User: How can a small helical binder cover a greasy patch of protein while also satisfying the backbone polar groups of the loop running through it? The target is a bacterial RiboL-PSP-HEPN domain-containing protein, possibly a single domain of it.

Target sequence: MNSNQSNNSKFYDEFQSGINKIISQTNNDEFHNKLYYSNVISLMEKYLYDLFINKISSDRNALVTLGTLNKFSNVSLKIPYLLHNKVEDFIINAMKNIVWHRLNDIDVFYKKVLRIQFNLNRNILNVLKIRHDIVHRNGFDLDGNMIEITDQKLETCIDLIIRFISDIDEKYQALQK

Starting minibinder, 75 residues: SLIADFLELLRDLSDAGAINADGTITLDELRELARDPAVAHLFEGFDDSDLRDLFAIAAVASAANSSSDDDDDDN

Advisor: It needs both hydrophobic packing and hydrogen bonds. Initially, the binder's first helix meets target L77, I79, L83 and V87, a loop pairs with the backbone of target L77 and I79, and the third helix lies across target L63, V64, F72 and I91. Every structure here, and every gain, loss or tie, is a computational estimate rather than a measurement.

User: In the binder's acidic tail, D71 grazes target V99 and R102. What does D71L do?

Advisor: It ranks about the same, so the parent sequence stays. Leucine finds no lasting partner, though binder A64 now meets target F90.

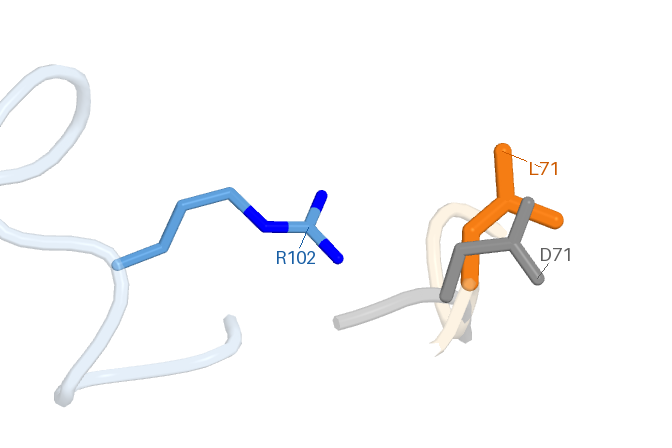
D71L near target R102, with the old side chain gray, the new one orange and target residues blue. Only one of the repeated predictions is pictured each time, with dashes for its possible hydrogen bonds; a bond that most other predictions lack is treated as absent in the text.

User: On the third helix, D53 rests on target V64. How about D53E?

Advisor: The mutation is computed to be neutral and is not kept. Glutamate retains V64 and adds a salt bridge to target R60, whose benefit may be offset by the cost of shedding water.

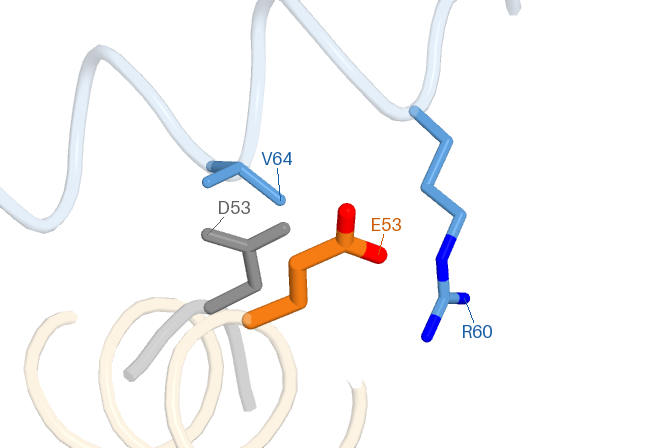
D53E with target R60 and V64.

User: D74, in the tail, brushes target H132. And D74S?

Advisor: The ranking holds steady, as does the parent sequence. Serine brushes the same histidine, suggesting the charge matters little.

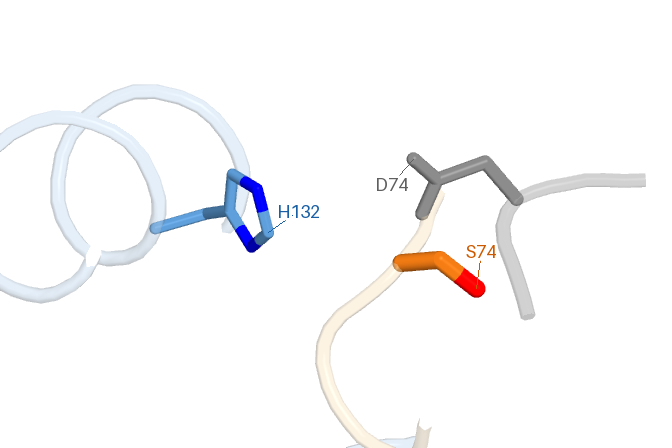
D74S near target H132, with the old binder overlaid on the new pose.

User: F55, on the third helix, lies against target S76 and L77. What about F55L?

Advisor: Predicted binding is about unchanged, and phenylalanine stays. Leucine has no steady target contact, but binder L27 reaches target L77, among other shifts, which may compensate.

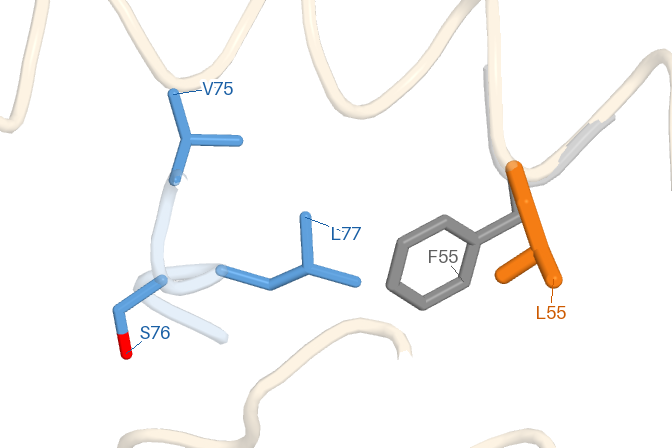
F55L with target V75, S76 and L77.

User: Loop residue I25 bonds to the target L77 backbone and packs against I79, while helical A59 skims target F72 and L77. How does I25E+A59W fare?

Advisor: It ranks far worse and is dropped, with no reliable bound arrangement emerging. A charge beside hydrophobic I79 could be costly, or tryptophan could crowd the target loop, but the two cannot be separated.

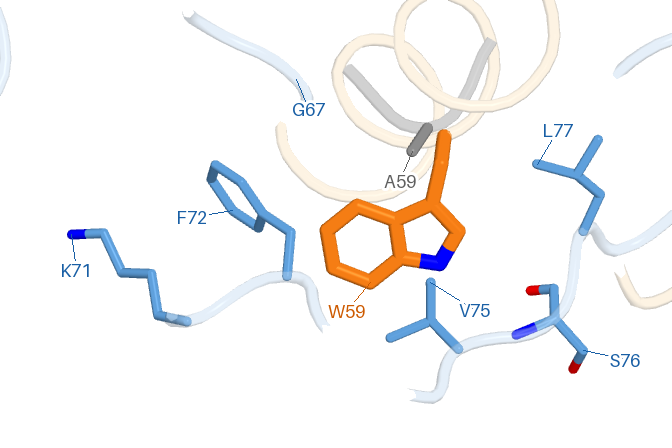
A59W with target G67, K71, F72, V75, S76 and L77.

User: At the third helix's end, A64 lightly touches target F90, A94 and N97, and N65 has no regular partner. What about A64G+N65A?

Advisor: This variant ranks better and becomes the parent sequence. The G64 backbone hydrogen-bonds to target N93, and A65 packs against target Y81 and F90, while binder A61 loosens from F90. Smaller residues may let the helix end settle closer, though neither mutation can be credited alone.

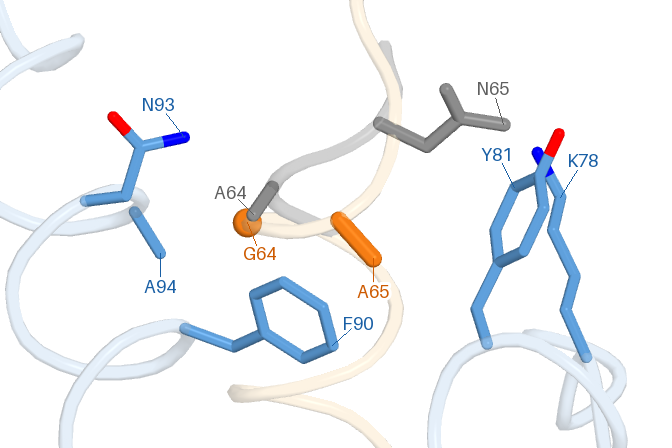
A64G+N65A with target K78, Y81, F90, N93 and A94.

User: Tail residue D73 just reaches target R102. What happens with D73Y?

Advisor: It makes no real difference to the ranking and is set aside. Tyrosine leans on R102, while binder L7 loses target L83, possibly an even trade.

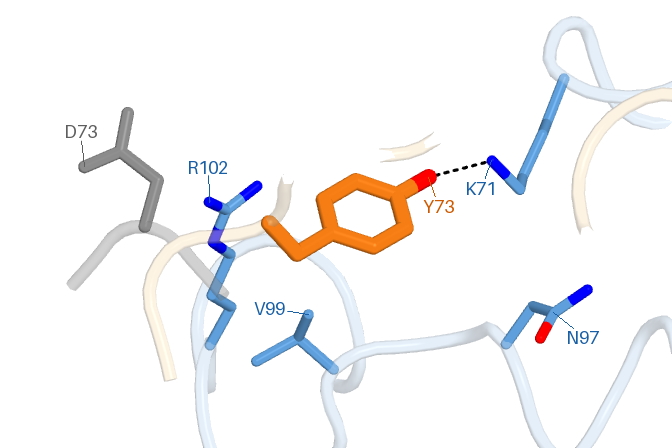
D73Y with target K71, N97, V99 and R102, the old binder overlaid on the new pose.

User: L10, on the first helix, contacts target I79, and tail residue N75 grazes target H132. And L10M+N75H?

Advisor: The pair is computed to be neutral, leaving the parent sequence in place. Methionine, similarly hydrophobic, still covers I79, and histidine makes no lasting contact.

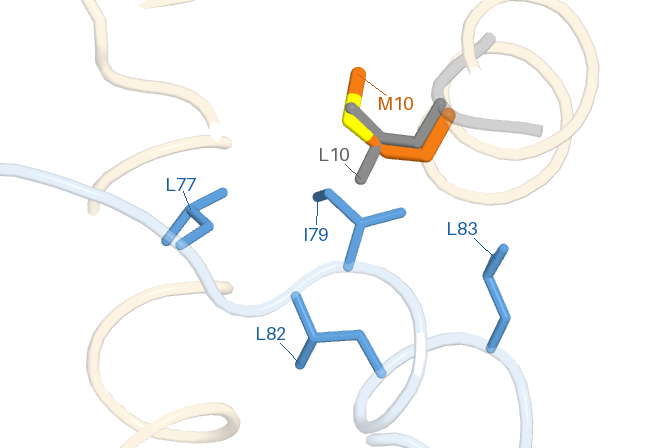
L10M with target L77, I79, L82 and L83.

User: Its neighbor R11 lies on target L83. What does R11K do?

Advisor: The variant is about as likely to bind, by the model, and arginine stays. Lysine also rests on L83, probably because both offer a long hydrocarbon stem.

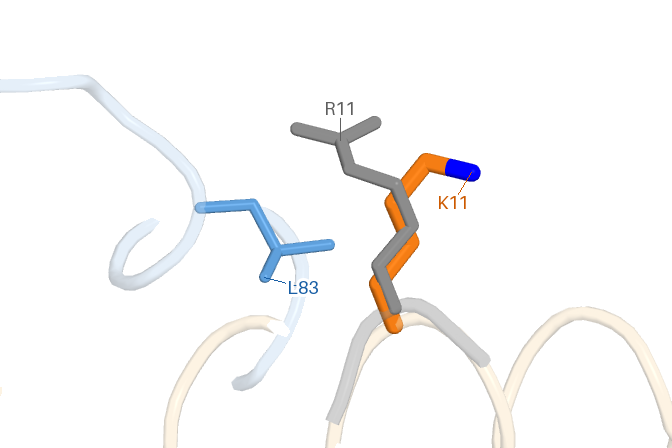
R11K with target L83.

User: A58, in the third helix, touches target L77. How does A58L fare?

Advisor: It is predicted to bind more tightly and is carried forward. Leucine spans target L77, L82 and V87, although binder F6 loses L77. It likely fills a hydrophobic space that alanine leaves open.

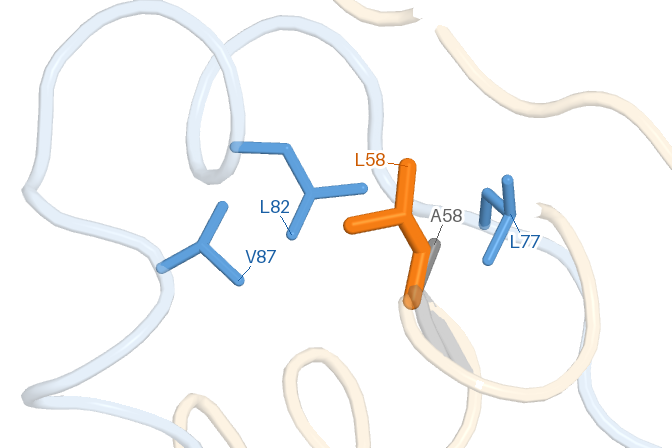
A58L with target L77, L82 and V87.

User: D72, in the tail, has no steady target contact. What about D72E?

Advisor: It ranks level with the parent sequence and is not adopted. Glutamate is equally unengaged, and a new contact between binder D74 and target H132 brings no evident gain.

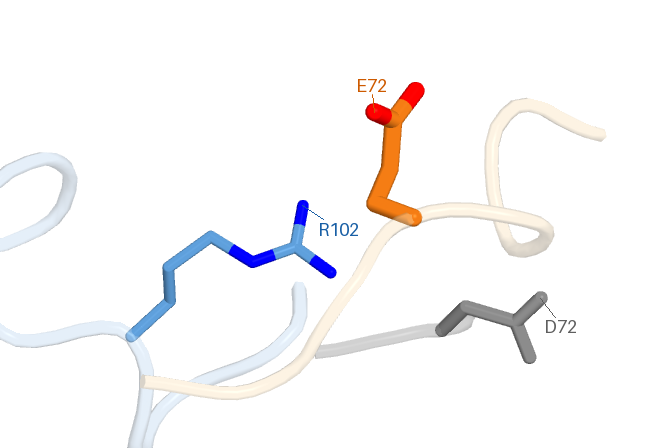
D72E near target R102.

User: I57, on the third helix, packs against target R60, L63 and V64. And I57L?

Advisor: That mutation is computed to be unfavorable, so isoleucine stays. Leucine keeps only L63, and new contacts elsewhere, including binder S62 with the target K78 backbone, do not make up the difference. Isoleucine's shape seems to fit this surface better.

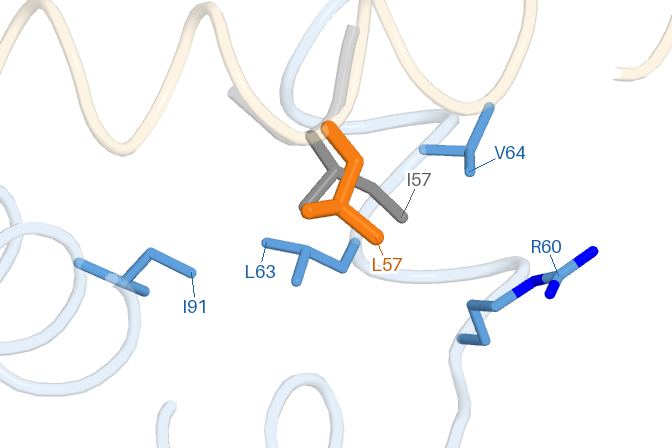
I57L with target R60, L63, V64 and I91.

User: Binder L58 sits among target L77, L82 and V87. What does L58V do?

Advisor: It is far less likely to bind, by the model, and leucine is retained. Valine misses V87, which binder A61 picks up, and binder L7 loses target L82 and L83. Since the earlier alanine is shorter still, reach may be only part of it: valine's branching near the backbone also suits helices poorly.

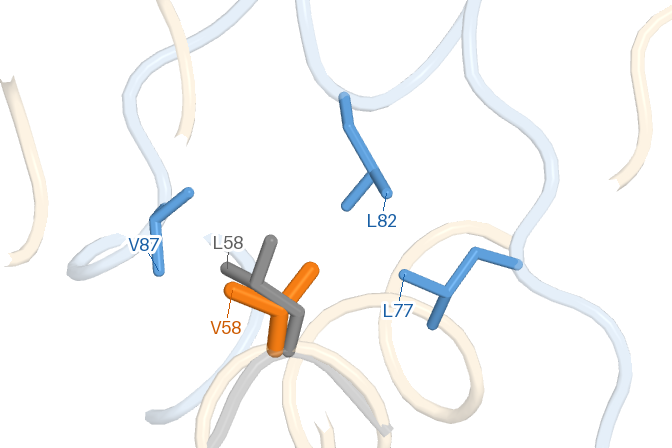
L58V with target L77, L82 and V87.

User: A63, late in the third helix, rests on target F72. How about A63P?

Advisor: It ranks worse and is discarded. Proline meets target Y81 instead, while binder I25 loses its packing on target L77 and binder A65 leaves target F90. Lacking an amide hydrogen, proline probably distorts the helix.

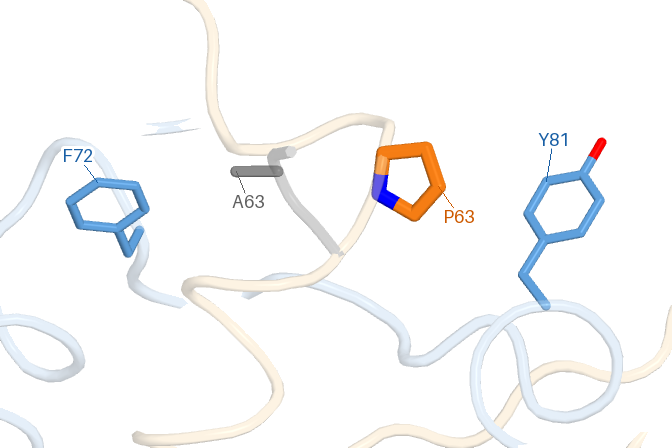
A63P with target F72 and Y81.

User: A61, in the same helix, lightly touches target L82, V87, F90 and I91. What about A61I?

Advisor: Predicted binding is much weaker, so alanine stays. The model finds no convincing pose. The surroundings are hydrophobic, but they apparently leave too little room for a larger, branched side chain.

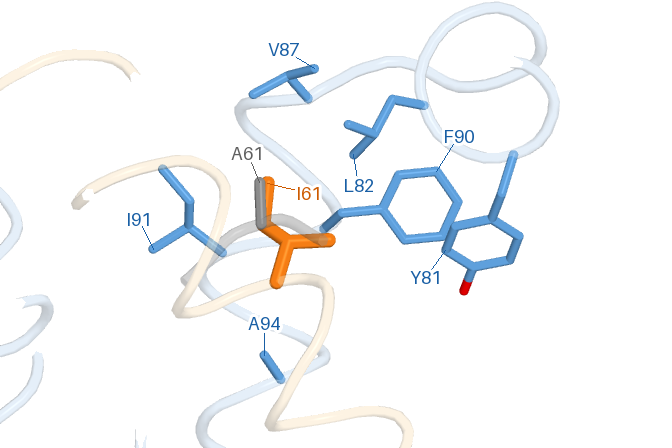
A61I with target Y81, L82, V87, F90, I91 and A94.

User: Binder A59 skims target F72, V75 and L77. How does A59Q fare?

Advisor: It is computed to be favorable and joins the parent sequence. Glutamine packs against target S73 and V75 and hydrogen-bonds to the backbone of both. Binder S62 also bonds to the target K78 backbone, and binder D73 meets target R102. A slender side chain ending in an amide plausibly satisfies the loop's exposed polar groups.

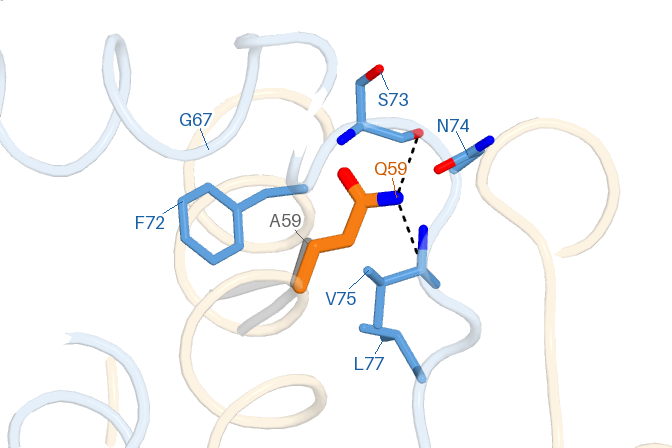
A59Q with target G67, F72, S73, N74, V75 and L77.

User: Binder D72 still lacks a regular partner. And D72A?

Advisor: The computed effect is neutral, and aspartate remains. Alanine is also unengaged, and binder D73 lets go of target R102. As with glutamate, this position seems to contribute little.

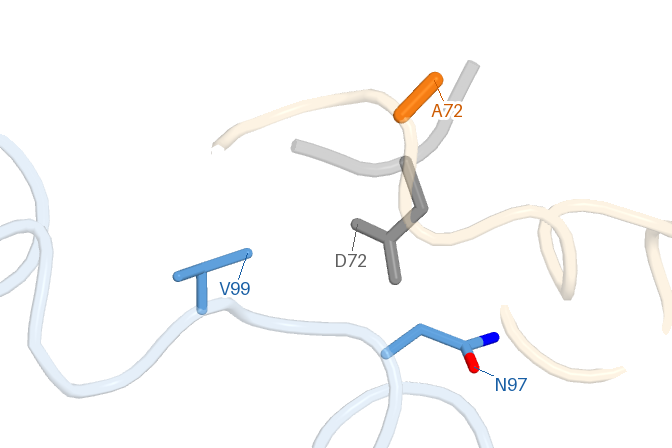
D72A near target N97 and V99.

User: L7, on the first helix, contacts target L82 and V87, and I57 contacts target L63 and V64. What does L7A+I57A do?

Advisor: This variant ranks far worse and is not kept. A7 only grazes target L83, A57 holds just target L63, and binder D73 loses target R102. Stripping hydrophobic surface from two helices is the likely cause, though each mutation's share is unknown.

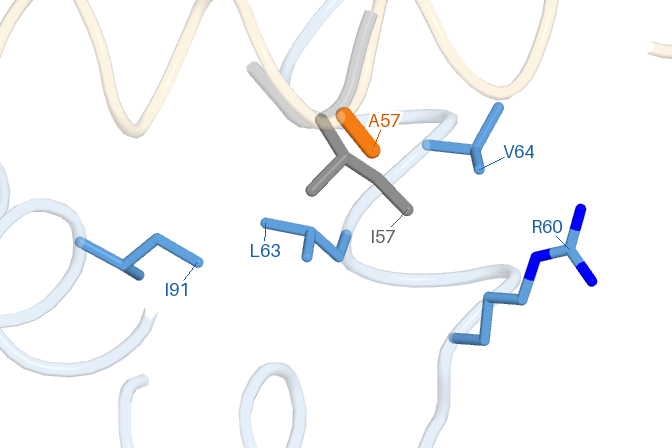
I57A with target R60, L63, V64 and I91.

User: Which design comes out best overall?

Advisor: It carries A58L+A59Q+A64G+N65A, ranks far better than the start, and has a confidently predicted interface.

Final sequence: SLIADFLELLRDLSDAGAINADGTITLDELRELARDPAVAHLFEGFDDSDLRDLFAILQVASAGASSSDDDDDDN

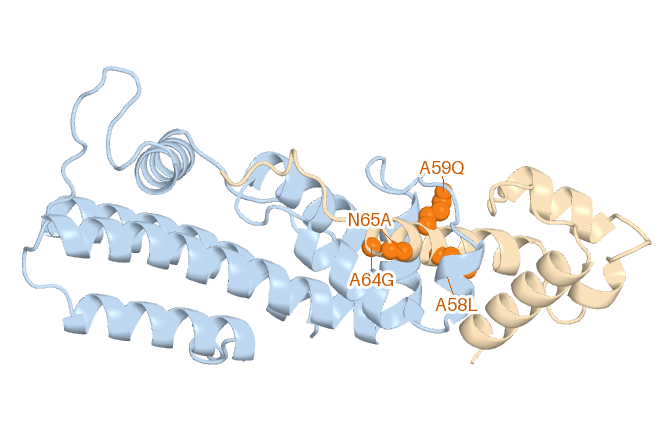
The final complex, with the target pale blue, the binder pale orange and side chains that differ from the start as orange spheres.

User: What does this target want from a binder?

Advisor: The predictions favor a third helix with closely fitted hydrophobic side chains: isoleucine at 57 against target L63 and V64, leucine at 58 among target L77, L82 and V87, and a small alanine at 61. Binder V60 covers target L66, F72 and I91, while binder L7, L10 and I25 extend the packing over target L77, I79, L82 and V87.

For polar contacts, the predictions favor glutamine at 59 against the target S73 and V75 backbone, and the glycine and alanine pair at 64 and 65 beside target N93, Y81 and F90. Binder G23 keeps its backbone pairing with target I79.

They disfavor leucine at 57, valine at 58, isoleucine at 61 and proline at 63, along with the combinations I25E+A59W and L7A+I57A. Changes to the acidic tail, or an added salt bridge at 53, offer little predicted gain.